# Substitutions in a minibinder against a methyl-accepting chemotaxis protein

The target was a methyl-accepting chemotaxis protein from Comamonadaceae, possibly a single domain of it.

Target sequence: MSQDKQDPTTAQAVEALERTIDQAKAVAAEIRQAADNLAVVNTVLEEALPEHVQVGEVAQALDQSGQVEAQINRSAEVLDALETAQSELEKKAAQY

The site was a long, mostly helical surface, with leucine, valine, isoleucine and alanine side chains interspersed with polar ones. The starting binder, 63 residues long, laid two helices along it.

Starting binder: MFFAKIIAELSEQVEILAPALEGEDREEIIEQFAEMQRRLSEADEVFERLRRQTRALRRRLGL

Modelled complex:
């Protein structure tokens, strides 16, 4: 009669994955919000730094800091793609 | 780590930008960059766990 039981280690792996997917969604939202905050900070930086200082490596650092929001959003897109792929794995695991 | 490059870039930016600022602006920028680095480090832990769990489940399913 135990032949009717599902593999409990597969079920446990699916549940752990579901919890981690939920954490990943929450973290993606947090880093998107932090990127928006950084964009505001970068605007303040450009206003606070004297114009004669905004040359050379300072100008490069400002430009890189202004691009960090885009880099974070691209990473969040990778997370969204991972969540989609893992939703398909959950469907397949449930069919066992 | 997914964010290791960005975290290193934020450290470089702080080293260049903070000395060019004074007083409260310097302190605010240091705190904001440190906060971002902390959030990205936490995110790396979640991404790494997600990767491992996905690979393990794919193996169990023969995918």
């Amino acid at each position: 009669m135990s032949q009717d039981k599902q593999d409990p280690t597969t079920a446990q792996a699916v549940e752990a994955l579901e919890r981690t997917i939920d954490q990943a969604k929450a973290v993606a939202a947090e880093i998107r919000q932090a990127a928006d905050n950084l964009a505001v900070v970068n605007t303040v930086l450009e206003e606070a730094l004297p114009e004669h200082v905004q040359v050379g490596e300072v100008a490069q650092a400002l430009d890189q800091s202004g691009q960090v929001e885009a880099q974070i959003n691209r990473s969040a897109e990778v997370l969204d793609a991972l969540e989609t792929a893992q939703s398909e794995l959950e469907k397949k695991a449930a069919q066992y | 780590m997914f964010f290791a490059k960005i975290i290193a870039e934020l450290s470089e930016q702080v080293e260049i930008l903070a000395p060019a600022l004074e007083g409260e602006d310097r302190e605010e920028i240091i705190e904001q960059f440190a906060e971002m680095q902390r959030r990205l480090s936490e995110a790396d832990e979640v991404f790494e766990r997600l990767r491992r769990q996905t690979r393990a489940l794919r193996r169990r399913l023969g995918l």

All structures and binding outcomes here were computed, not measured. Each design was made from the reference, the best binder up to that point, and compared with it.

## 1. p.Arg49Phe

Binder Arg49, in helix 2, lay against target Thr20 and hydrogen-bonded to target Gln23. With phenylalanine there, predicted binding was weaker, and the starting binder remained the reference. No reliable pose emerged, but a phenyl ring cannot supply that hydrogen bond, which may explain the loss.

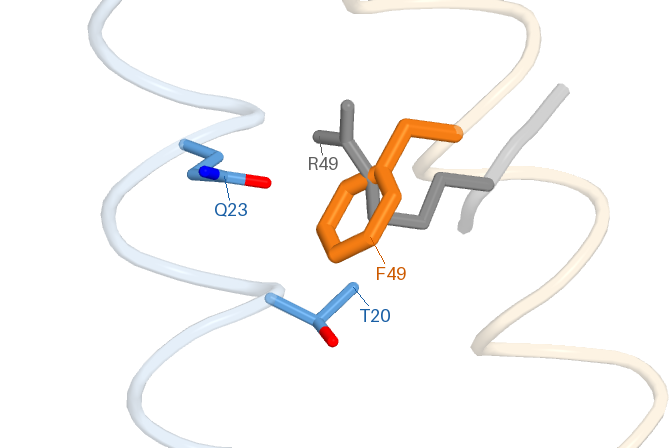
Close-up of p.Arg49Phe, with the old side chain in gray, the new one in orange, and target Thr20 and Gln23 in blue. Each close-up shows one of several predicted models, with close polar atoms joined by dashes; a bond that most other predictions lack is treated as absent in the text.

## 2. p.Arg58Val

Late in helix 2, binder Arg58 rested on target Leu89. Valine was predicted to diminish binding and was not kept. The binder's placement became uncertain; valine may be too short to match the reach of arginine's aliphatic stem.

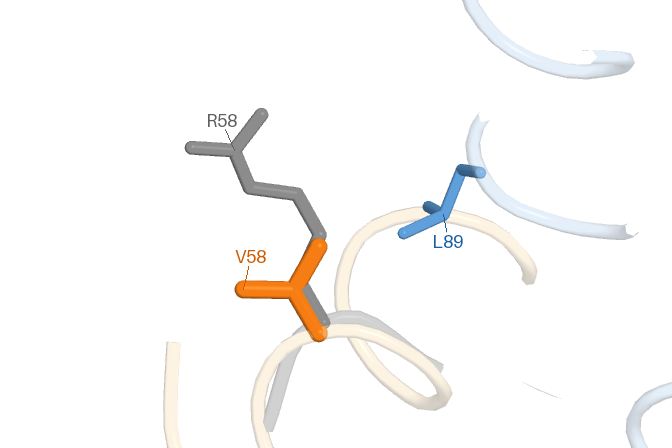
The p.Arg58Val substitution beside target Leu89.

## 3. p.Ile29Phe

Binder Ile29, in helix 2, met target Val41 and Leu45. Predicted binding weakened with phenylalanine, so isoleucine stayed. The complex was not modelled with confidence, though a rigid ring could plausibly crowd this aliphatic patch.

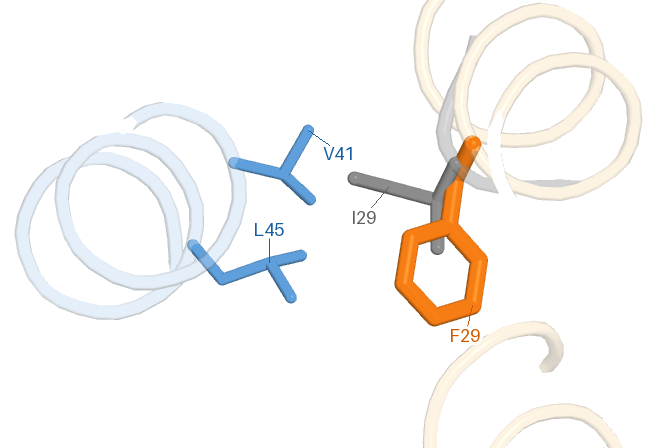
Target Val41 and Leu45 around p.Ile29Phe.

## 4. p.Phe3Lys

In helix 1, binder Phe3 contacted target Ile31 and Ser75. The lysine design had weaker predicted binding and was set aside. It gave no dependable pose, and the likely cost was putting a charge where a nonpolar ring had covered the target.

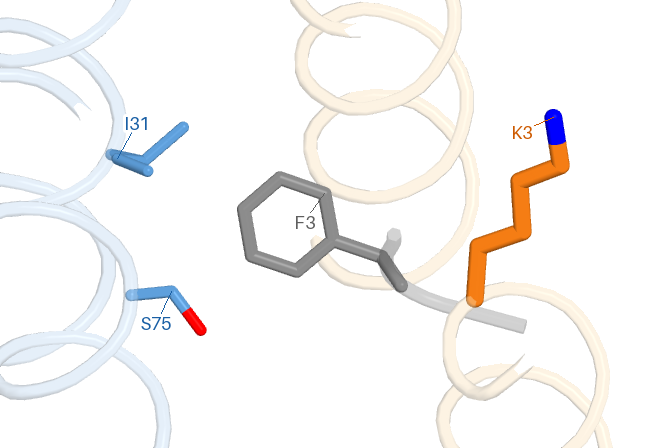
The p.Phe3Lys variant laid onto the reference pose, with target Ile31 and Ser75.

## 5. p.Leu50His

Binder Leu50, in helix 2, sat among target Thr20, Ile21 and Gln86. Histidine was predicted to diminish binding, leaving the reference unchanged. Its contacts could not be established, but a flat, polar ring probably filled leucine's space poorly.

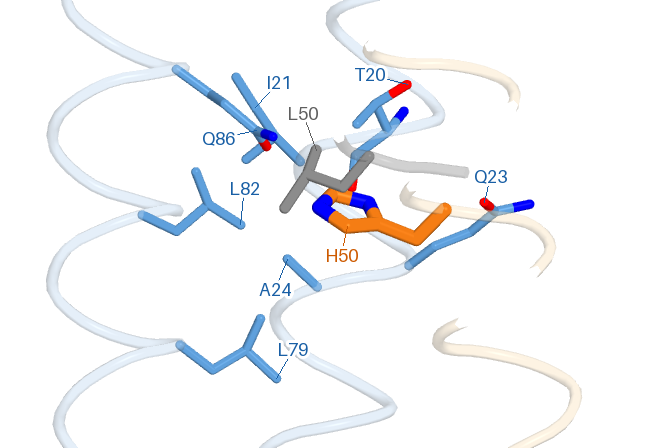
View of p.Leu50His with target residues including Thr20, Ile21 and Gln86.

## 6. p.Ala20Ile

Binder Ala20, in helix 1, only grazed target Leu49 and Val53. Predicted binding was weaker with isoleucine, which was dropped. No trustworthy geometry was available. A larger, β-branched residue (one that forks next to the backbone) may have crowded the site or suited the helix less well.

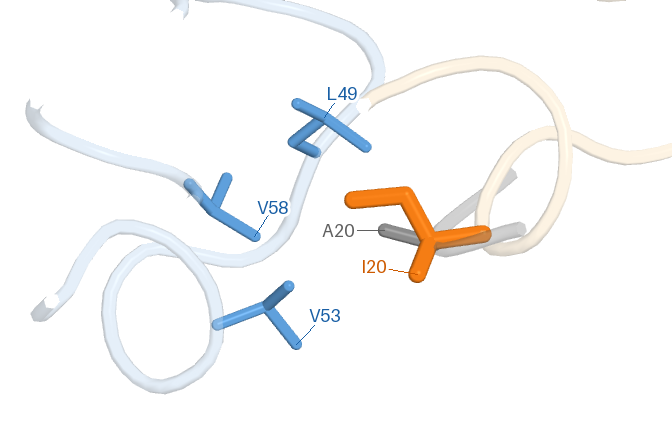
The p.Ala20Ile substitution near target Leu49, Val53 and Val58.

## 7. p.Leu50Gln

Glutamine replaced binder Leu50, the neighbor of target Thr20, Ile21 and Gln86. Predicted binding was weaker, and leucine was retained. The pose was again uncertain. Together with histidine, this suggested a preference for nonpolar packing here despite the polar neighbors.

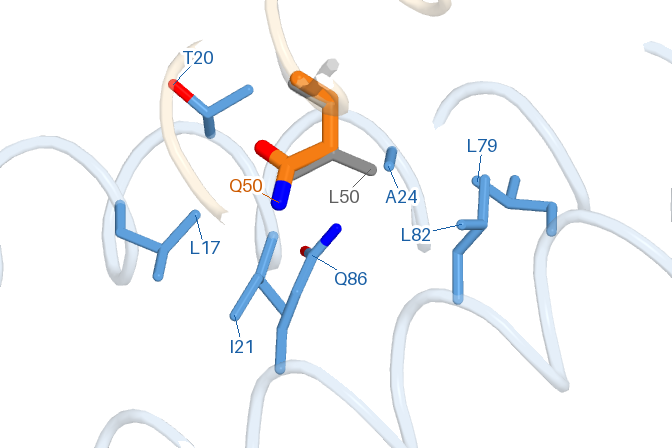
The p.Leu50Gln variant overlaid on the reference pose, with target residues including Thr20, Ile21 and Gln86.

## 8. p.Arg39Asn

Binder Arg39, in helix 2, formed a salt bridge with target Glu30. Asparagine was predicted to diminish binding and went no further. The model settled on no clear arrangement, but a short, neutral side chain presumably forfeited the charge pairing.

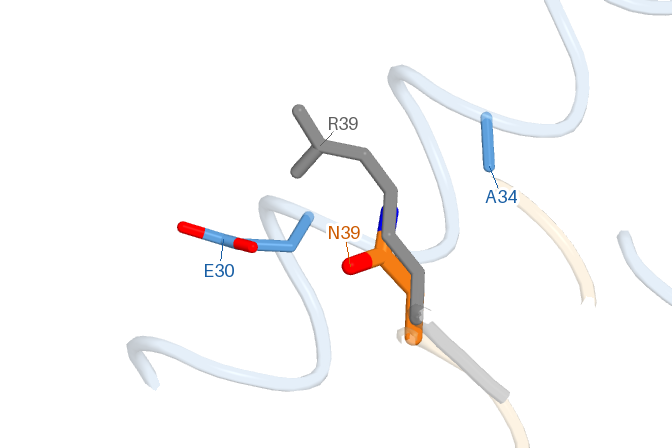
Target Glu30 and Ala34 beside p.Arg39Asn.

## 9. p.Thr54Asn

Binder Thr54, in helix 2, both touched and hydrogen-bonded to target Gln86. With asparagine, predicted binding was weaker, so the reference held. New contacts were unresolved. Asparagine can also form hydrogen bonds, but perhaps not with threonine's geometry.

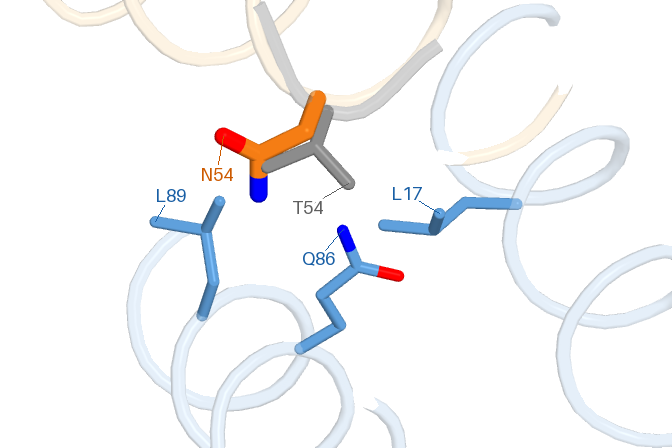
View of p.Thr54Asn with target Leu17, Gln86 and Leu89.

## 10. p.Leu17Val

In helix 1, binder Leu17 pressed against target Ala61 and Leu62. Valine gave weaker predicted binding and was discarded. Without a credible pose, the simplest inference was that the shorter side chain left the hydrophobic contact underfilled.

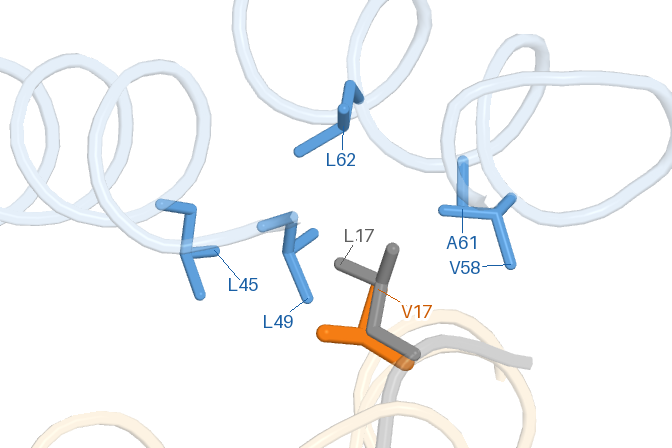
The p.Leu17Val substitution among target residues including Val58, Ala61 and Leu62.

## 11. p.Gln32Met

Binder Gln32, in helix 2, leaned on target Val41. Methionine was predicted to diminish binding, and glutamine stayed. The binder could not be placed reliably, and the original contact did not explain why a more hydrophobic residue fared worse beside valine.

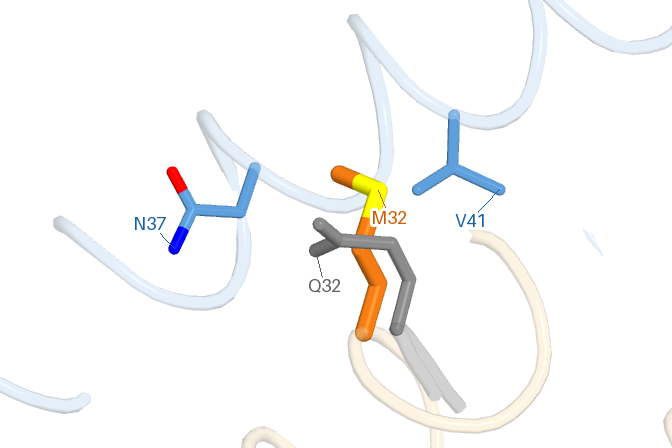
Target Asn37 and Val41 next to p.Gln32Met.

## 12. p.Thr54Leu

Leucine took the place of binder Thr54, the hydrogen-bond partner of target Gln86. Predicted binding weakened, and the substitution was not adopted. Although the pose was doubtful, both replacements at this position suggested that threonine's compact shape and hydroxyl suited the site.

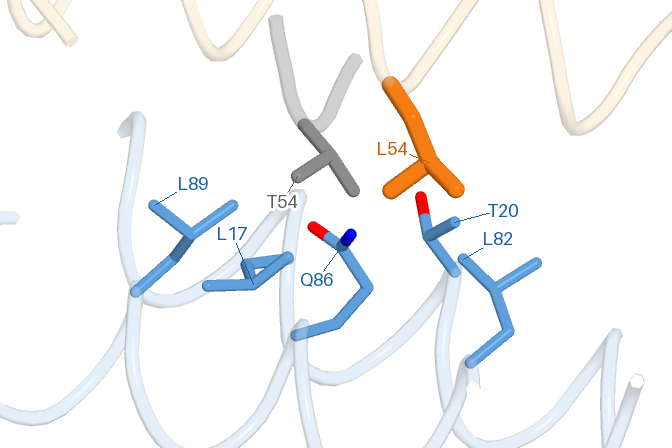
View of p.Thr54Leu with target residues including Leu17, Gln86 and Leu89.

## 13. p.Arg49Glu

This design reversed the charge of binder Arg49, which contacted target Thr20 and Gln23. The reversal was predicted to diminish binding, so the starting binder was still the reference. No convincing complex resulted. Like phenylalanine, glutamate lacks arginine's reach and side-chain hydrogen-bond donors, a possible common cause.

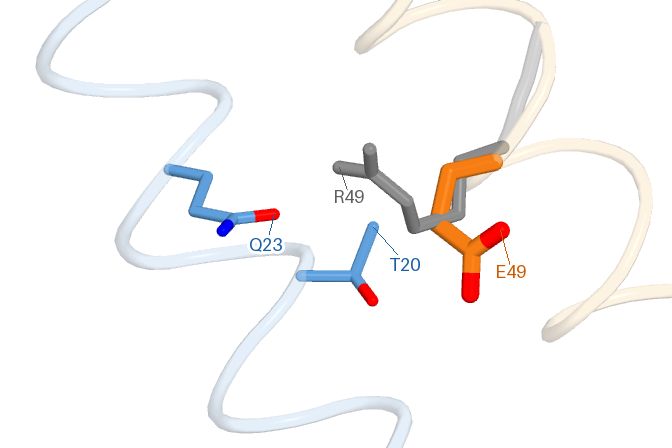
The p.Arg49Glu substitution beside target Thr20 and Gln23.

## 14. p.Met36Ile

Binder Met36, in helix 2, touched target Ala34, Leu38 and Ile72. With isoleucine, predicted binding was far stronger, and this design became the reference.

Of those target contacts, binder Ile36 kept only Leu38. The gains appeared elsewhere: binder Phe2 and Phe3 reached target Leu79, and binder Ile6 met target Ile72. Replacing the long methionine with a compact hydrophobic residue may have let the binder's N-terminal end settle closer to the target.

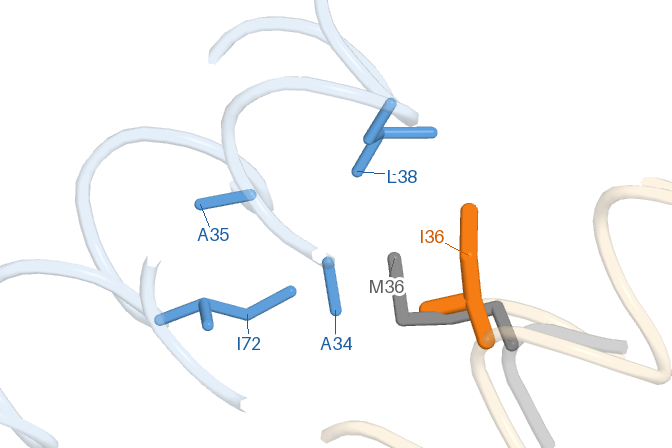
Target Ala34, Ala35, Leu38 and Ile72 around p.Met36Ile.

## 15. p.Ala20Val

In the new reference, binder Ala20 made only glancing contact with target Leu49, Pro50, Val53 and Val58. Valine was predicted to diminish binding and was not carried forward.

Binder Val20 packed against target Leu49, Val53 and Val58, but the adjacent binder Leu21 lost its contact with target Ala48. As may have happened with isoleucine, β-branched bulk possibly disturbed the end of the helix and the following loop, outweighing the added packing.

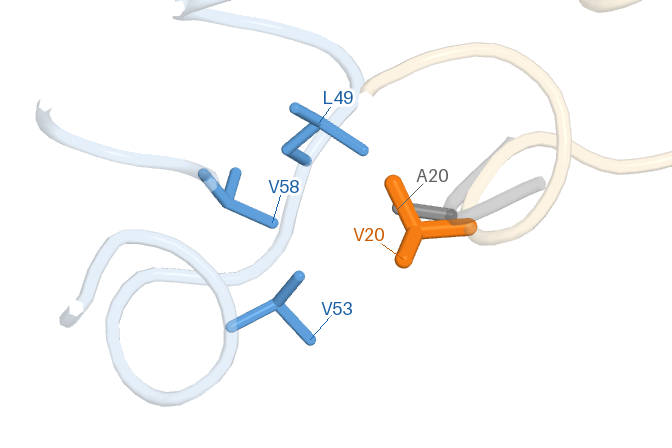
View of p.Ala20Val with target Leu49, Val53 and Val58.

## 16. p.Gln13Ile

Binder Gln13, in helix 1, lay against target Gln64 and Ser65. Isoleucine was predicted to boost binding, and it joined binder Ile36 in the reference.

Binder Ile13 kept the same partners, while binder Leu17 gained a contact with target Val58. Glutamine had shown packing here but no hydrogen bond to the target, so a nonpolar residue probably did that job at a lower cost in shedding water, and may have seated the helix better.

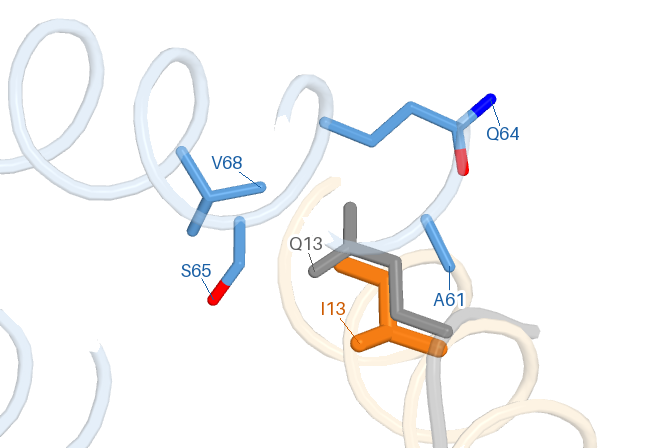
The p.Gln13Ile substitution with target Ala61, Gln64, Ser65 and Val68.

## 17. p.Glu12Arg

Binder Glu12, in helix 1, had no persistent contact with the target. Predicted binding was essentially unchanged with arginine, and the reference stood. Arginine found no steady partner either, which probably explains why the charge mattered so little.

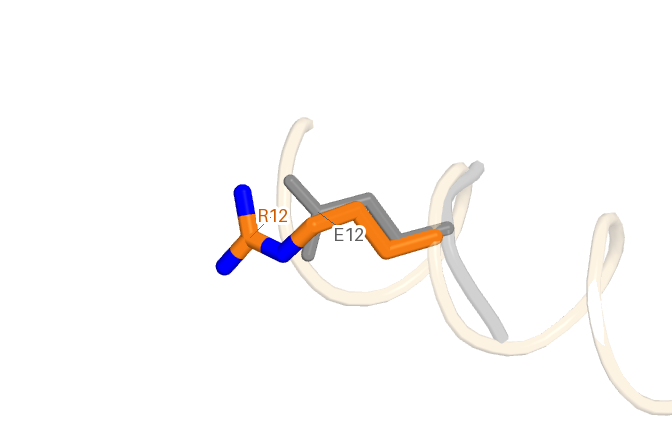
Close-up of p.Glu12Arg, with no target residue near enough to be drawn.

## The best design

The best design was p.Gln13Ile/p.Met36Ile. Its interface was modelled with confidence, and its predicted binding was far stronger than that of the starting binder.

Final binder: MFFAKIIAELSEIVEILAPALEGEDREEIIEQFAEIQRRLSEADEVFERLRRQTRALRRRLGL

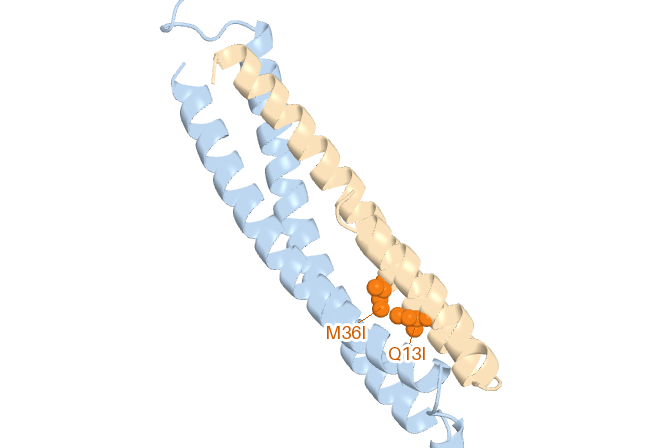
The whole final complex, with the target in pale blue, the binder in pale orange and the side chains of p.Gln13Ile/p.Met36Ile as orange spheres.

## What this target wants from a binder

The predictions favored a long hydrophobic face with closely fitted side chains. On helix 1, that meant aromatic Phe3 against target Ile31 and Leu79, nonpolar Ile13 against target Gln64 and Ser65, and the full reach of Leu17 toward target Val58, Ala61 and Leu62. On helix 2, it meant aliphatic Ile29 at target Leu45, Leu50 at target Thr20 and Gln86, and compact Ile36, the source of the largest predicted gain, at target Leu38. Binder Ile6, Leu10, Phe33, Phe47 and Leu57 were also part of this face but were never varied.

The predictions also favored keeping the binder's hydrogen-bonding residues, Arg49 for target Gln23 and Thr54 for target Gln86, along with binder Gln32 and the long side chain of Arg58. Binder Arg39 was preferred to asparagine, although its salt bridge was not among the final contacts.

The changes to avoid in the binder, judging by these predictions, were polar or charged residues at positions 3 and 50, shortening at 17 and 58, an aromatic ring at 29, and β-branched bulk in place of Ala20. Extra contact at the substituted position was a poor guide: both predicted gains came with new packing elsewhere along the binder.